Designing a minibinder against a Micrococcaceae response regulator

The target is a response regulator from Micrococcaceae: MLHGPATSVADQVRFPTSQSSHRRSPVNARPVAVVIEDEADIRELISLILTQAGYEVHCAATGNEGVAAVRTYQPSVITADVGLPDIDGLEVTWQIRQFSNAFIVLLTARSEAIDMLRGQESGADDYLTKPFRPQELLDRIAVAKHRKP

The starting binder is: MSEEEIIERITRILKAFLRYLAKFVKELKNDKGDDDDGDDVEDPILDLISDLADLLLAVLRSEQ

In silico complex, binder last:
């Protein structure tokens, strides 16, 4: 039996309370995202992007905190920086994939590293080069909402 | 959320956006070098500013 106690909430612009039976939107519970990024400014930016996309966002500043957050909150979307202070984002992705099918976007500071990262088959679903435009991240996350027919 | 909490949050967000924009400009200059006349660099920067402005507006609307 798959273990999936958490329900996700999705709304375009704003969320009502997560358990309300007042249906201001056609969503169940808000979808959950985990942001794993050690740089505070980028962590804040990504958190804002995903919050405005309707996600309940939980942040982690290290890879190990990120893995723990994924276990706790069971997100449907994860962003993880490759360059983390304790373990790299490839290792984070590998560990998460042992127990989660969430959509994972890996963020790298080096565009030339993306081909190598894809070749390592870490289990990430997509890659994005920092710096990125907010819209680029949103476009990747939109794929996550519709990747399963 | 109180008015003071909103102001503190917006201030923090603006500071983060400005630091991110500075990093974006720095990365663009490193990537392109100096042989452009500036038009290629300005377009991506203006796009980012527009995206950040839209994001800030969305944040402000959610605080109402």
């Amino acid at each position: 039996m798959l273990h999936g106690p958490a329900t996700s909430v999705a709304d375009q612009v704003r969320f009502p309370t997560s358990q309300s039976s007042h249906r201001r939107s056609p969503v169940n519970a808000r979808p959950v995202a985990v942001v794993i990024e050690d740089e505070a400014d980028i962590r804040e930016l990504i958190s804002l992007i995903l919050t405005q996309a309707g996600y309940e966002v939980h942040c982690a500043a290290t890879g190990n905190e990120g893995v723990a957050a994924v276990r706790t909150y069971q997100p449907s979307v994860i962003t993880a920086d490759v360059g983390l202070p304790d373990i790299d984002g490839l290792e984070v992705t590998w560990q998460i994939r042992q127990f989660s099918n969430a959509f994972i976007v890996l963020l790298t500071a080096r565009s030339e590293a993306i081909d190598m990262l894809r070749g390592q088959e870490s289990g990430a679903d997509d890659y994005l080069t920092k710096p990125f435009r907010p819209q680029e991240l949103l476009d990747r996350i939109a794929v996550a909402k519709h990747r399963k027919p | 959320m109180s008015e003071e909490e909103i102001i503190e949050r917006i201030t923090r967000i603006l500071k983060a956006f400005l630091r991110y924009l500075a990093k974006f400009v720095k990365e663009l200059k490193n990537d392109k070098g100096d042989d452009d006349d500036g038009d290629d660099v300005e377009d991506p920067i203006l796009d980012l500013i527009s995206d950040l402005a839209d994001l800030l507006l969305a944040v402000l609307r959610s605080e109402q």

All structures and effects on binding described here are computed predictions, not measurements.

1. The starting binder serves as the reference, the best design so far. Replacement L55K changes a leucine in its second helix that lies against target L48, I49 and Q52. Predicted binding is greatly reduced, and the binder can no longer be placed reliably on the target. The likely cause is the cost of burying a charge against the hydrophobic target residues L48 and I49.

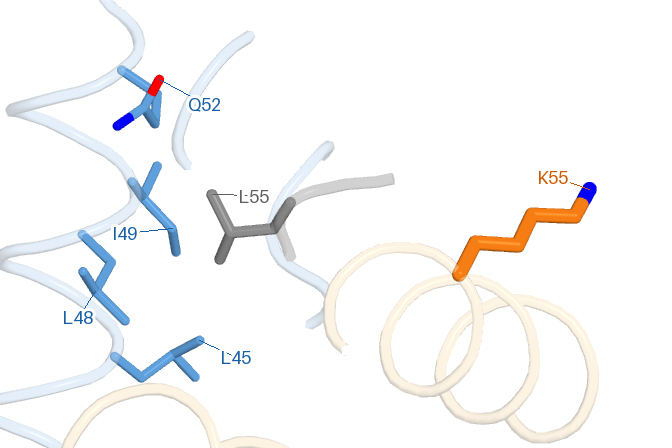
L55K is overlaid on the reference pose near target L45, L48, I49 and Q52, with the old side chain gray, the new one orange and target residues blue. Here and below, any dashes link polar atoms that lie close in one sampled model; a bond that most other predictions lack is treated as absent in the text.

2. Binder L48, also in helix 2, rests on target P134, and this design carries L48N. It is expected to be a much weaker binder. No dependable complex emerges. Asparagine is close to leucine in size, but its polar amide is probably a poor partner for the nonpolar proline ring.

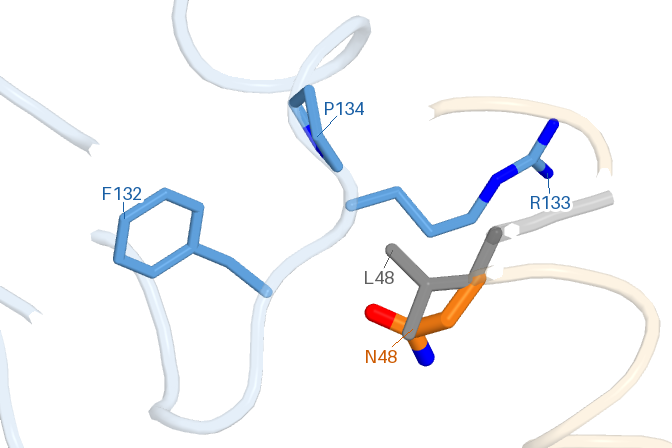
Binder replacement L48N is shown with target F132, R133 and P134.

3. In helix 1, I13P replaces an isoleucine that contacts target L48. Predicted binding is sharply reduced. Proline only grazes that leucine, while binder A16 shifts from target D41 to E44 and binder Y20 trades packing on target I42 for F132. Lost hydrophobic contact is a plausible cause, and proline may also distort the helix because it lacks a backbone amide hydrogen.

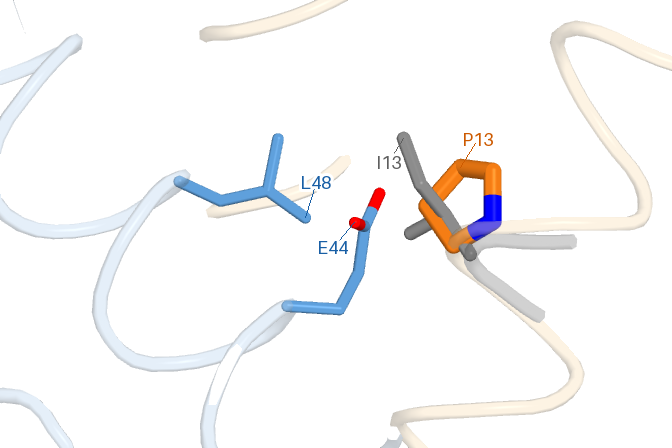
I13P appears beside target E44 and L48.

4. D51R reverses the charge of a helix 2 aspartate that forms a salt bridge with target R133 and touches P134. The result is a large reduction in predicted binding. The bound arrangement becomes uncertain, presumably because an attraction to target R133 has turned into repulsion between arginines.

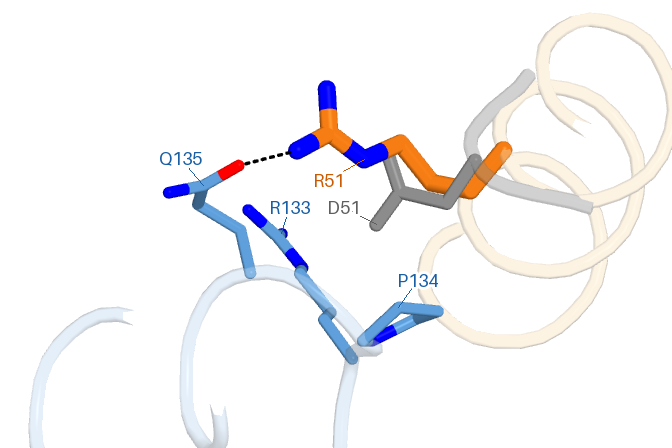
D51R is drawn with target R133, P134 and Q135.

5. Binder L52 in helix 2 makes only glancing contact with target L45 and P134. With L52I, predicted binding is greatly reduced, and no reliable placement is found. The sparse contacts do not explain this. Isoleucine branches closer to the backbone than leucine does, which might disturb how the binder's helices fit together.

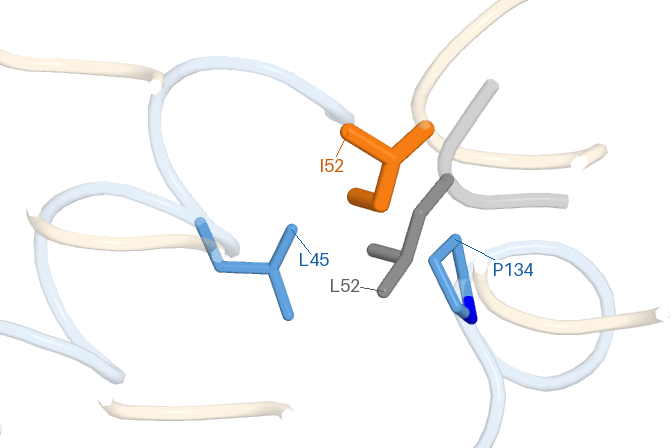
L52I is shown near target L45 and P134.

6. D47W puts tryptophan in place of a helix 2 aspartate that lies against target R133 and pairs with its charge. Predicted binding is reduced. Tryptophan still contacts the arginine, and binder Y20 gains packing against target F132, but the salt bridge is gone. Bulk apparently does not make up for the missing negative charge.

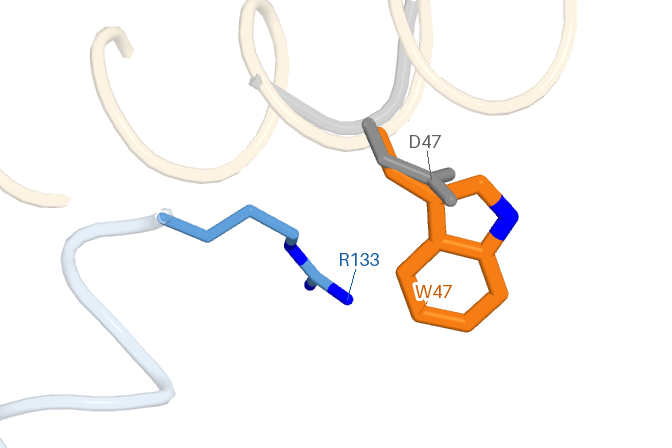
D47W appears with target R133.

7. Replacement I13S puts a small polar serine where the binder's isoleucine meets target L48. A much weaker binder is expected. Serine scarcely reaches target E44 and L48, although binder A16 picks up contact with E44. Since serine keeps its backbone amide hydrogen, the loss of the isoleucine side chain may be enough to account for both this result and that of I13P.

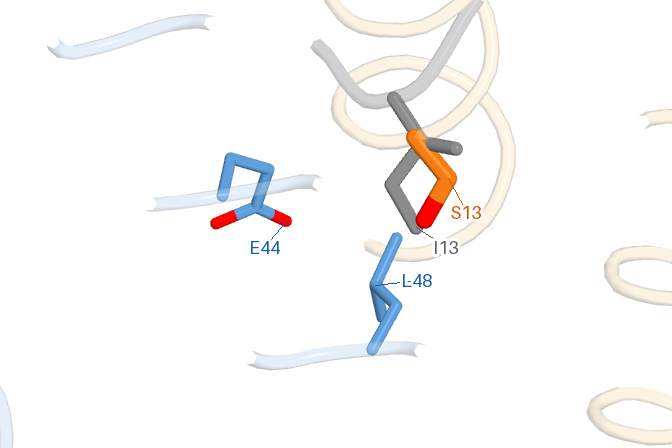
I13S is drawn beside target E44 and L48.

8. I13A exchanges the same isoleucine, the partner of target L48, for alanine. Predicted binding is again greatly reduced. The methyl group only brushes the leucine. Alanine is nonpolar and favors helices, so the simplest reading of the proline, serine and alanine designs is that binder position 13 needs enough hydrophobic bulk to reach the target.

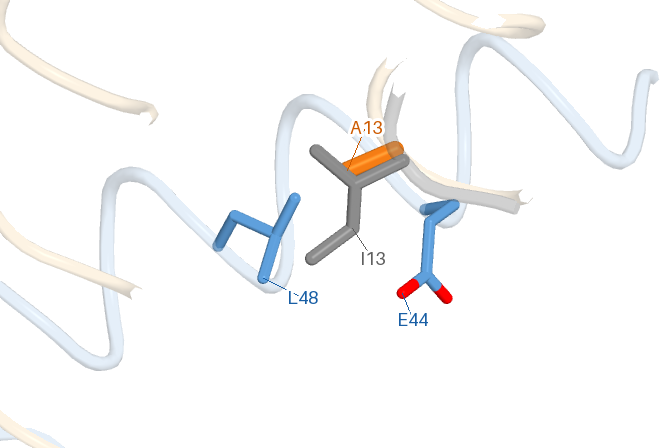
I13A is shown with target E44 and L48.

9. Binder R19 in helix 1 rests against target D41 and forms a salt bridge with it. The R19M design is expected to be a weaker binder. Methionine keeps the contact without the charge pairing, and binder R12 and A16 settle against target E44. Those additions seem not to offset the loss of a polar partner for the aspartate.

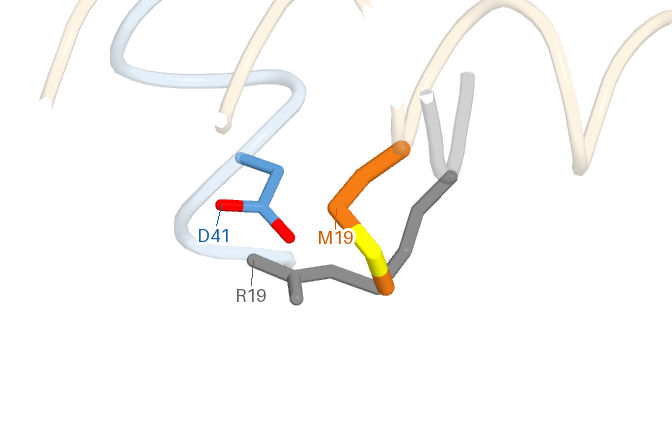
R19M appears next to target D41.

10. L52R introduces arginine at the helix 2 leucine that lightly brushes target L45 and P134. Predicted binding is reduced by a wide margin, with no trustworthy model of the complex. A long, charged side chain may be hard to accommodate in these nonpolar surroundings. Together with L52I, this suggests that leucine's shape matters more than its direct contacts imply.

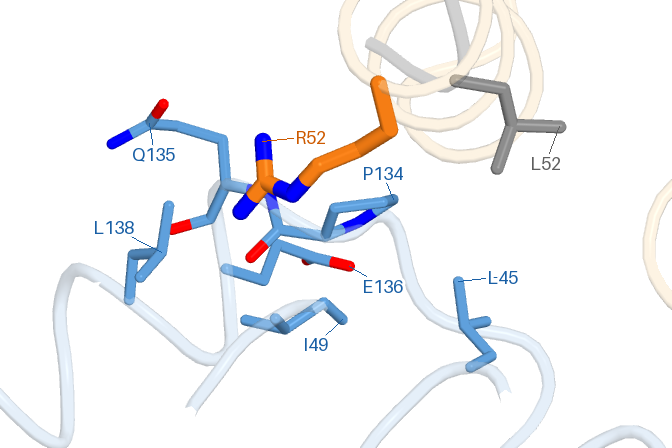
L52R is overlaid on the reference pose among target L45, I49, P134, Q135, E136 and L138.

11. L55E places glutamate where the binder's leucine meets target L48, I49 and Q52. This design is expected to be a far weaker binder, and its position on the target is unresolved. Both signs of charge now give the same result here, which points to a need for hydrophobic contact.

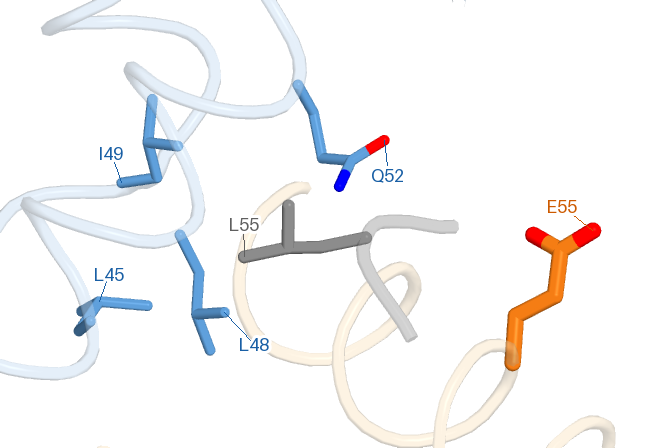
L55E is overlaid on the reference pose beside target L45, L48, I49 and Q52.

12. R19L substitutes leucine for the binder arginine that pairs with target D41. Predicted binding is reduced. Leucine touches the aspartate but cannot form the salt bridge. Elsewhere, binder A16 gains contact with target E44, and binder D51 hydrogen bonds to the backbone of target Q135. As with methionine, a nonpolar group probably suits the neighboring carboxylate poorly.

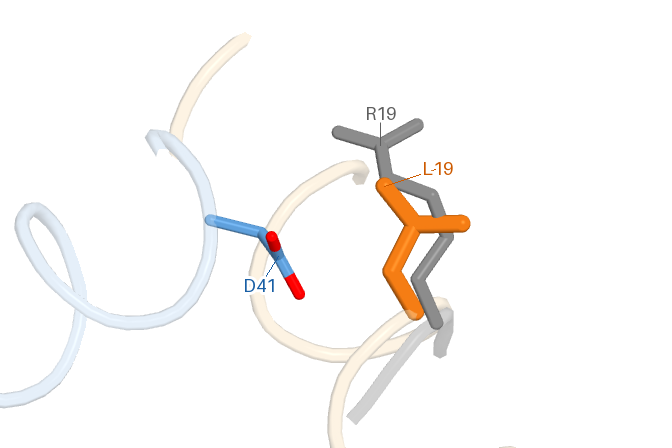
R19L is drawn with target D41.

13. Binder Y20 in helix 1 nestles against target I42, L45 and P131 and hydrogen bonds to the backbone of F132. Replacement Y20R greatly reduces predicted binding and leaves no convincing bound structure. Arginine can donate hydrogen bonds, but its flexible, charged side chain is unlikely to fill this hydrophobic site as an aromatic ring does.

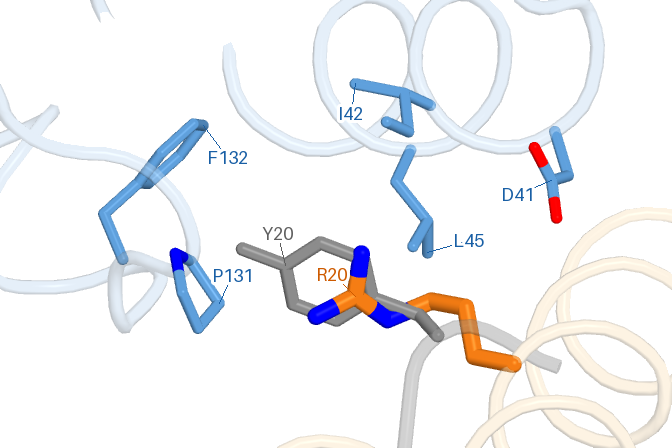
Y20R is shown among target D41, I42, L45, P131 and F132.

14. A16I enlarges a helix 1 alanine that touches target D41. Predicted binding is improved, and this design becomes the reference. Isoleucine lies against target E44 and L45, probably filling space that alanine leaves open. Binder K23 gains contact with target I42, while binder D51 adds packing on target R133 and a hydrogen bond to the Q135 backbone. In exchange, binder R12 loses its salt bridge to target E44, and binder Y20 and A58 ease away from target I42 and Q52, respectively.

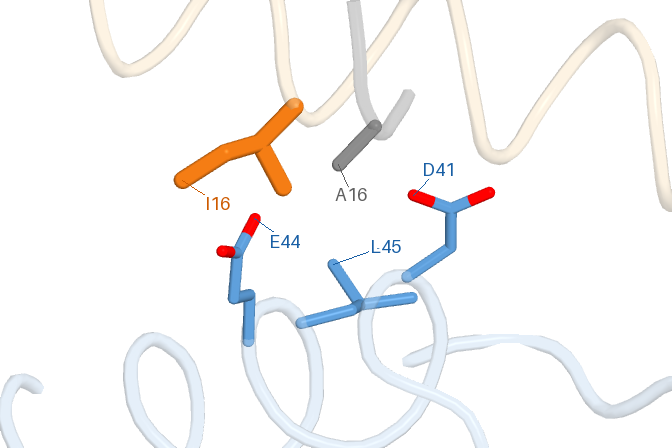
A16I appears with target D41, E44 and L45.

15. With A16I carried forward, F24D replaces a helix 1 phenylalanine that covers target P131, F132 and R133. A much weaker binder is expected. The complex cannot be modelled with confidence. Although aspartate might in principle pair with target R133, this loop seems to need the broad nonpolar surface of the ring.

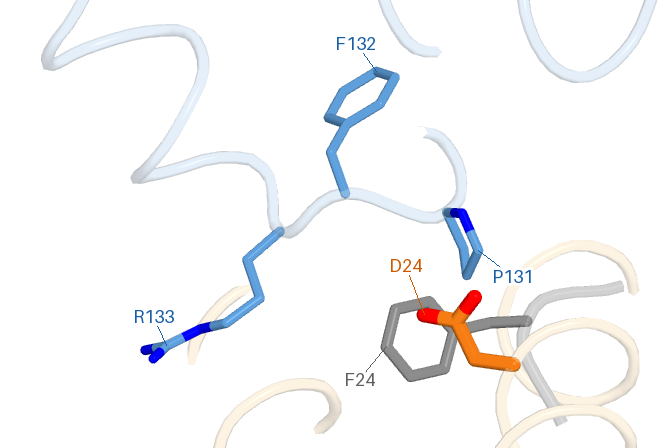
F24D is drawn beside target P131, F132 and R133.

16. L48A shortens the binder leucine that sits on target P134. Relative to the reference, predicted binding is reduced. Alanine loses the proline contact and only skims target R133. Binder L52 now leans on target P134, and binder K23 loses its contact with target I42. The neighboring leucine appears to compensate incompletely for the missing bulk.

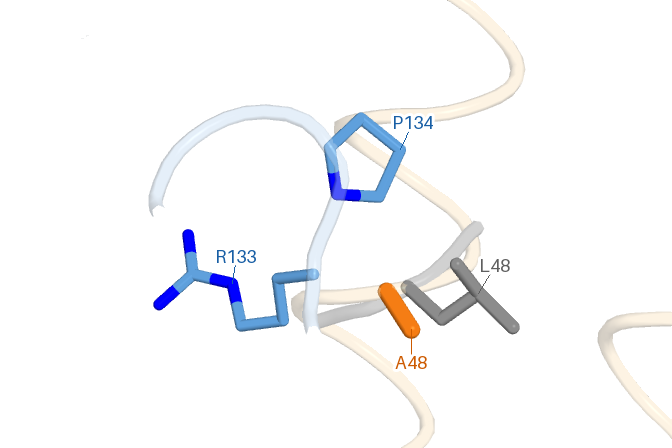
Binder replacement L48A is shown near target R133 and P134.

17. R19Q puts neutral, polar glutamine in place of the binder arginine that contacts and charge-pairs with target D41. Predicted binding is essentially unchanged, so the reference keeps its arginine. Glutamine hardly reaches the aspartate, but binder K23 forms a salt bridge with it, which may cover the loss. The methionine and leucine designs gain no such bridge. They also lack A16I, however, so the difference cannot be assigned to glutamine alone.

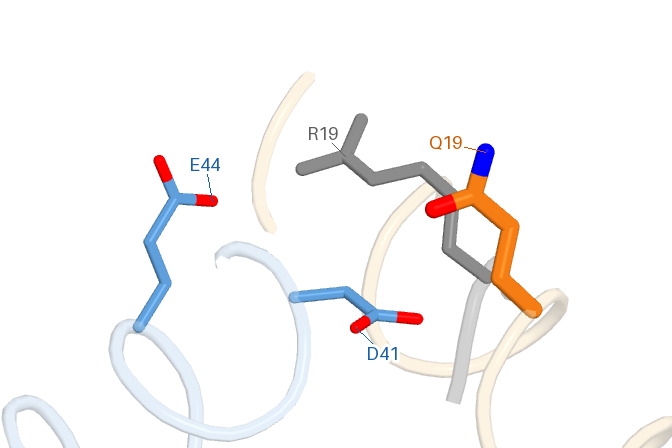
R19Q appears beside target D41 and E44.

18. Binder A58 in helix 2 just reaches target Q52, and A58F gives it an aromatic ring. The design is expected to be a stronger binder and becomes the reference. Phenylalanine lies across target T51 and Q52, plausibly extending the interface along the target helix. Binder R12 regains its salt bridge with target E44, and binder Y20 its contact with target I42. Binder I16 shifts from target L45 to D41, while binder R19 and K23 lose packing against target D41 and I42, respectively.

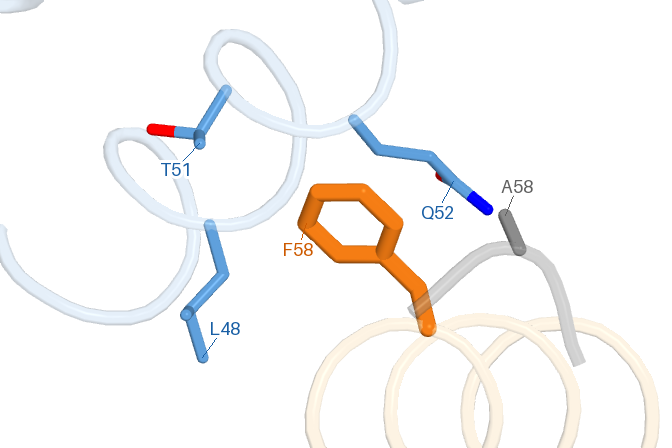
A58F is drawn with target L48, T51 and Q52.

The best design overall carries A16I and A58F. Its interface is modelled with confidence, and predicted binding is greatly improved over the start.

Its sequence is: MSEEEIIERITRILKIFLRYLAKFVKELKNDKGDDDDGDDVEDPILDLISDLADLLLFVLRSEQ

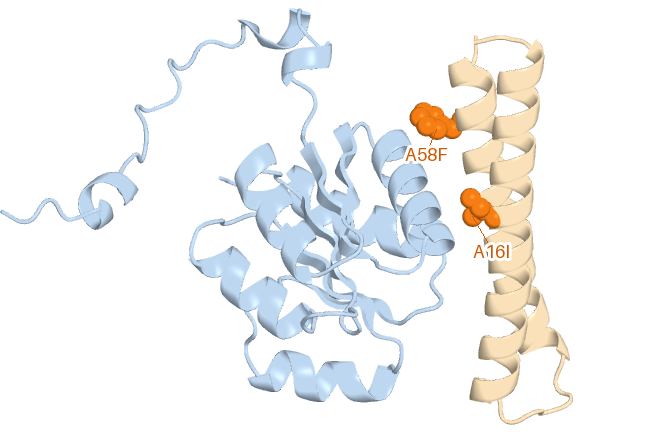
The final complex is shown with the target pale blue, the binder pale orange and the side chains introduced by A16I and A58F as orange spheres.

The predictions favor a binder that covers two nonpolar areas of this target. Against the target helix bearing I42, L45, L48 and I49, they favor substantial hydrophobic side chains at binder positions 13, 16 and 55, with phenylalanine at 58 extending to target T51 and Q52. Binder F17 also contacts this helix, though no replacement tests it. Against the target stretch from P131 to P134, they favor the binder's aromatic Y20 and F24 and its L48, with Y20 spanning both areas. Leucine is preferred at binder position 52 despite its slight contact.

Around this core, the predictions favor complementary charges, especially binder D47 and D51 beside target R133. Target D41 seems to prefer a positive partner, supplied by binder R19 or possibly K23. Binder R12 and K23 pair with target E44 and E39 in the final model, but their contributions are untested. The changes to avoid, by these predictions, are charged or polar residues at the hydrophobic positions, proline or small residues at binder position 13, shortening binder L48, and removing a salt bridge with nothing to take its place.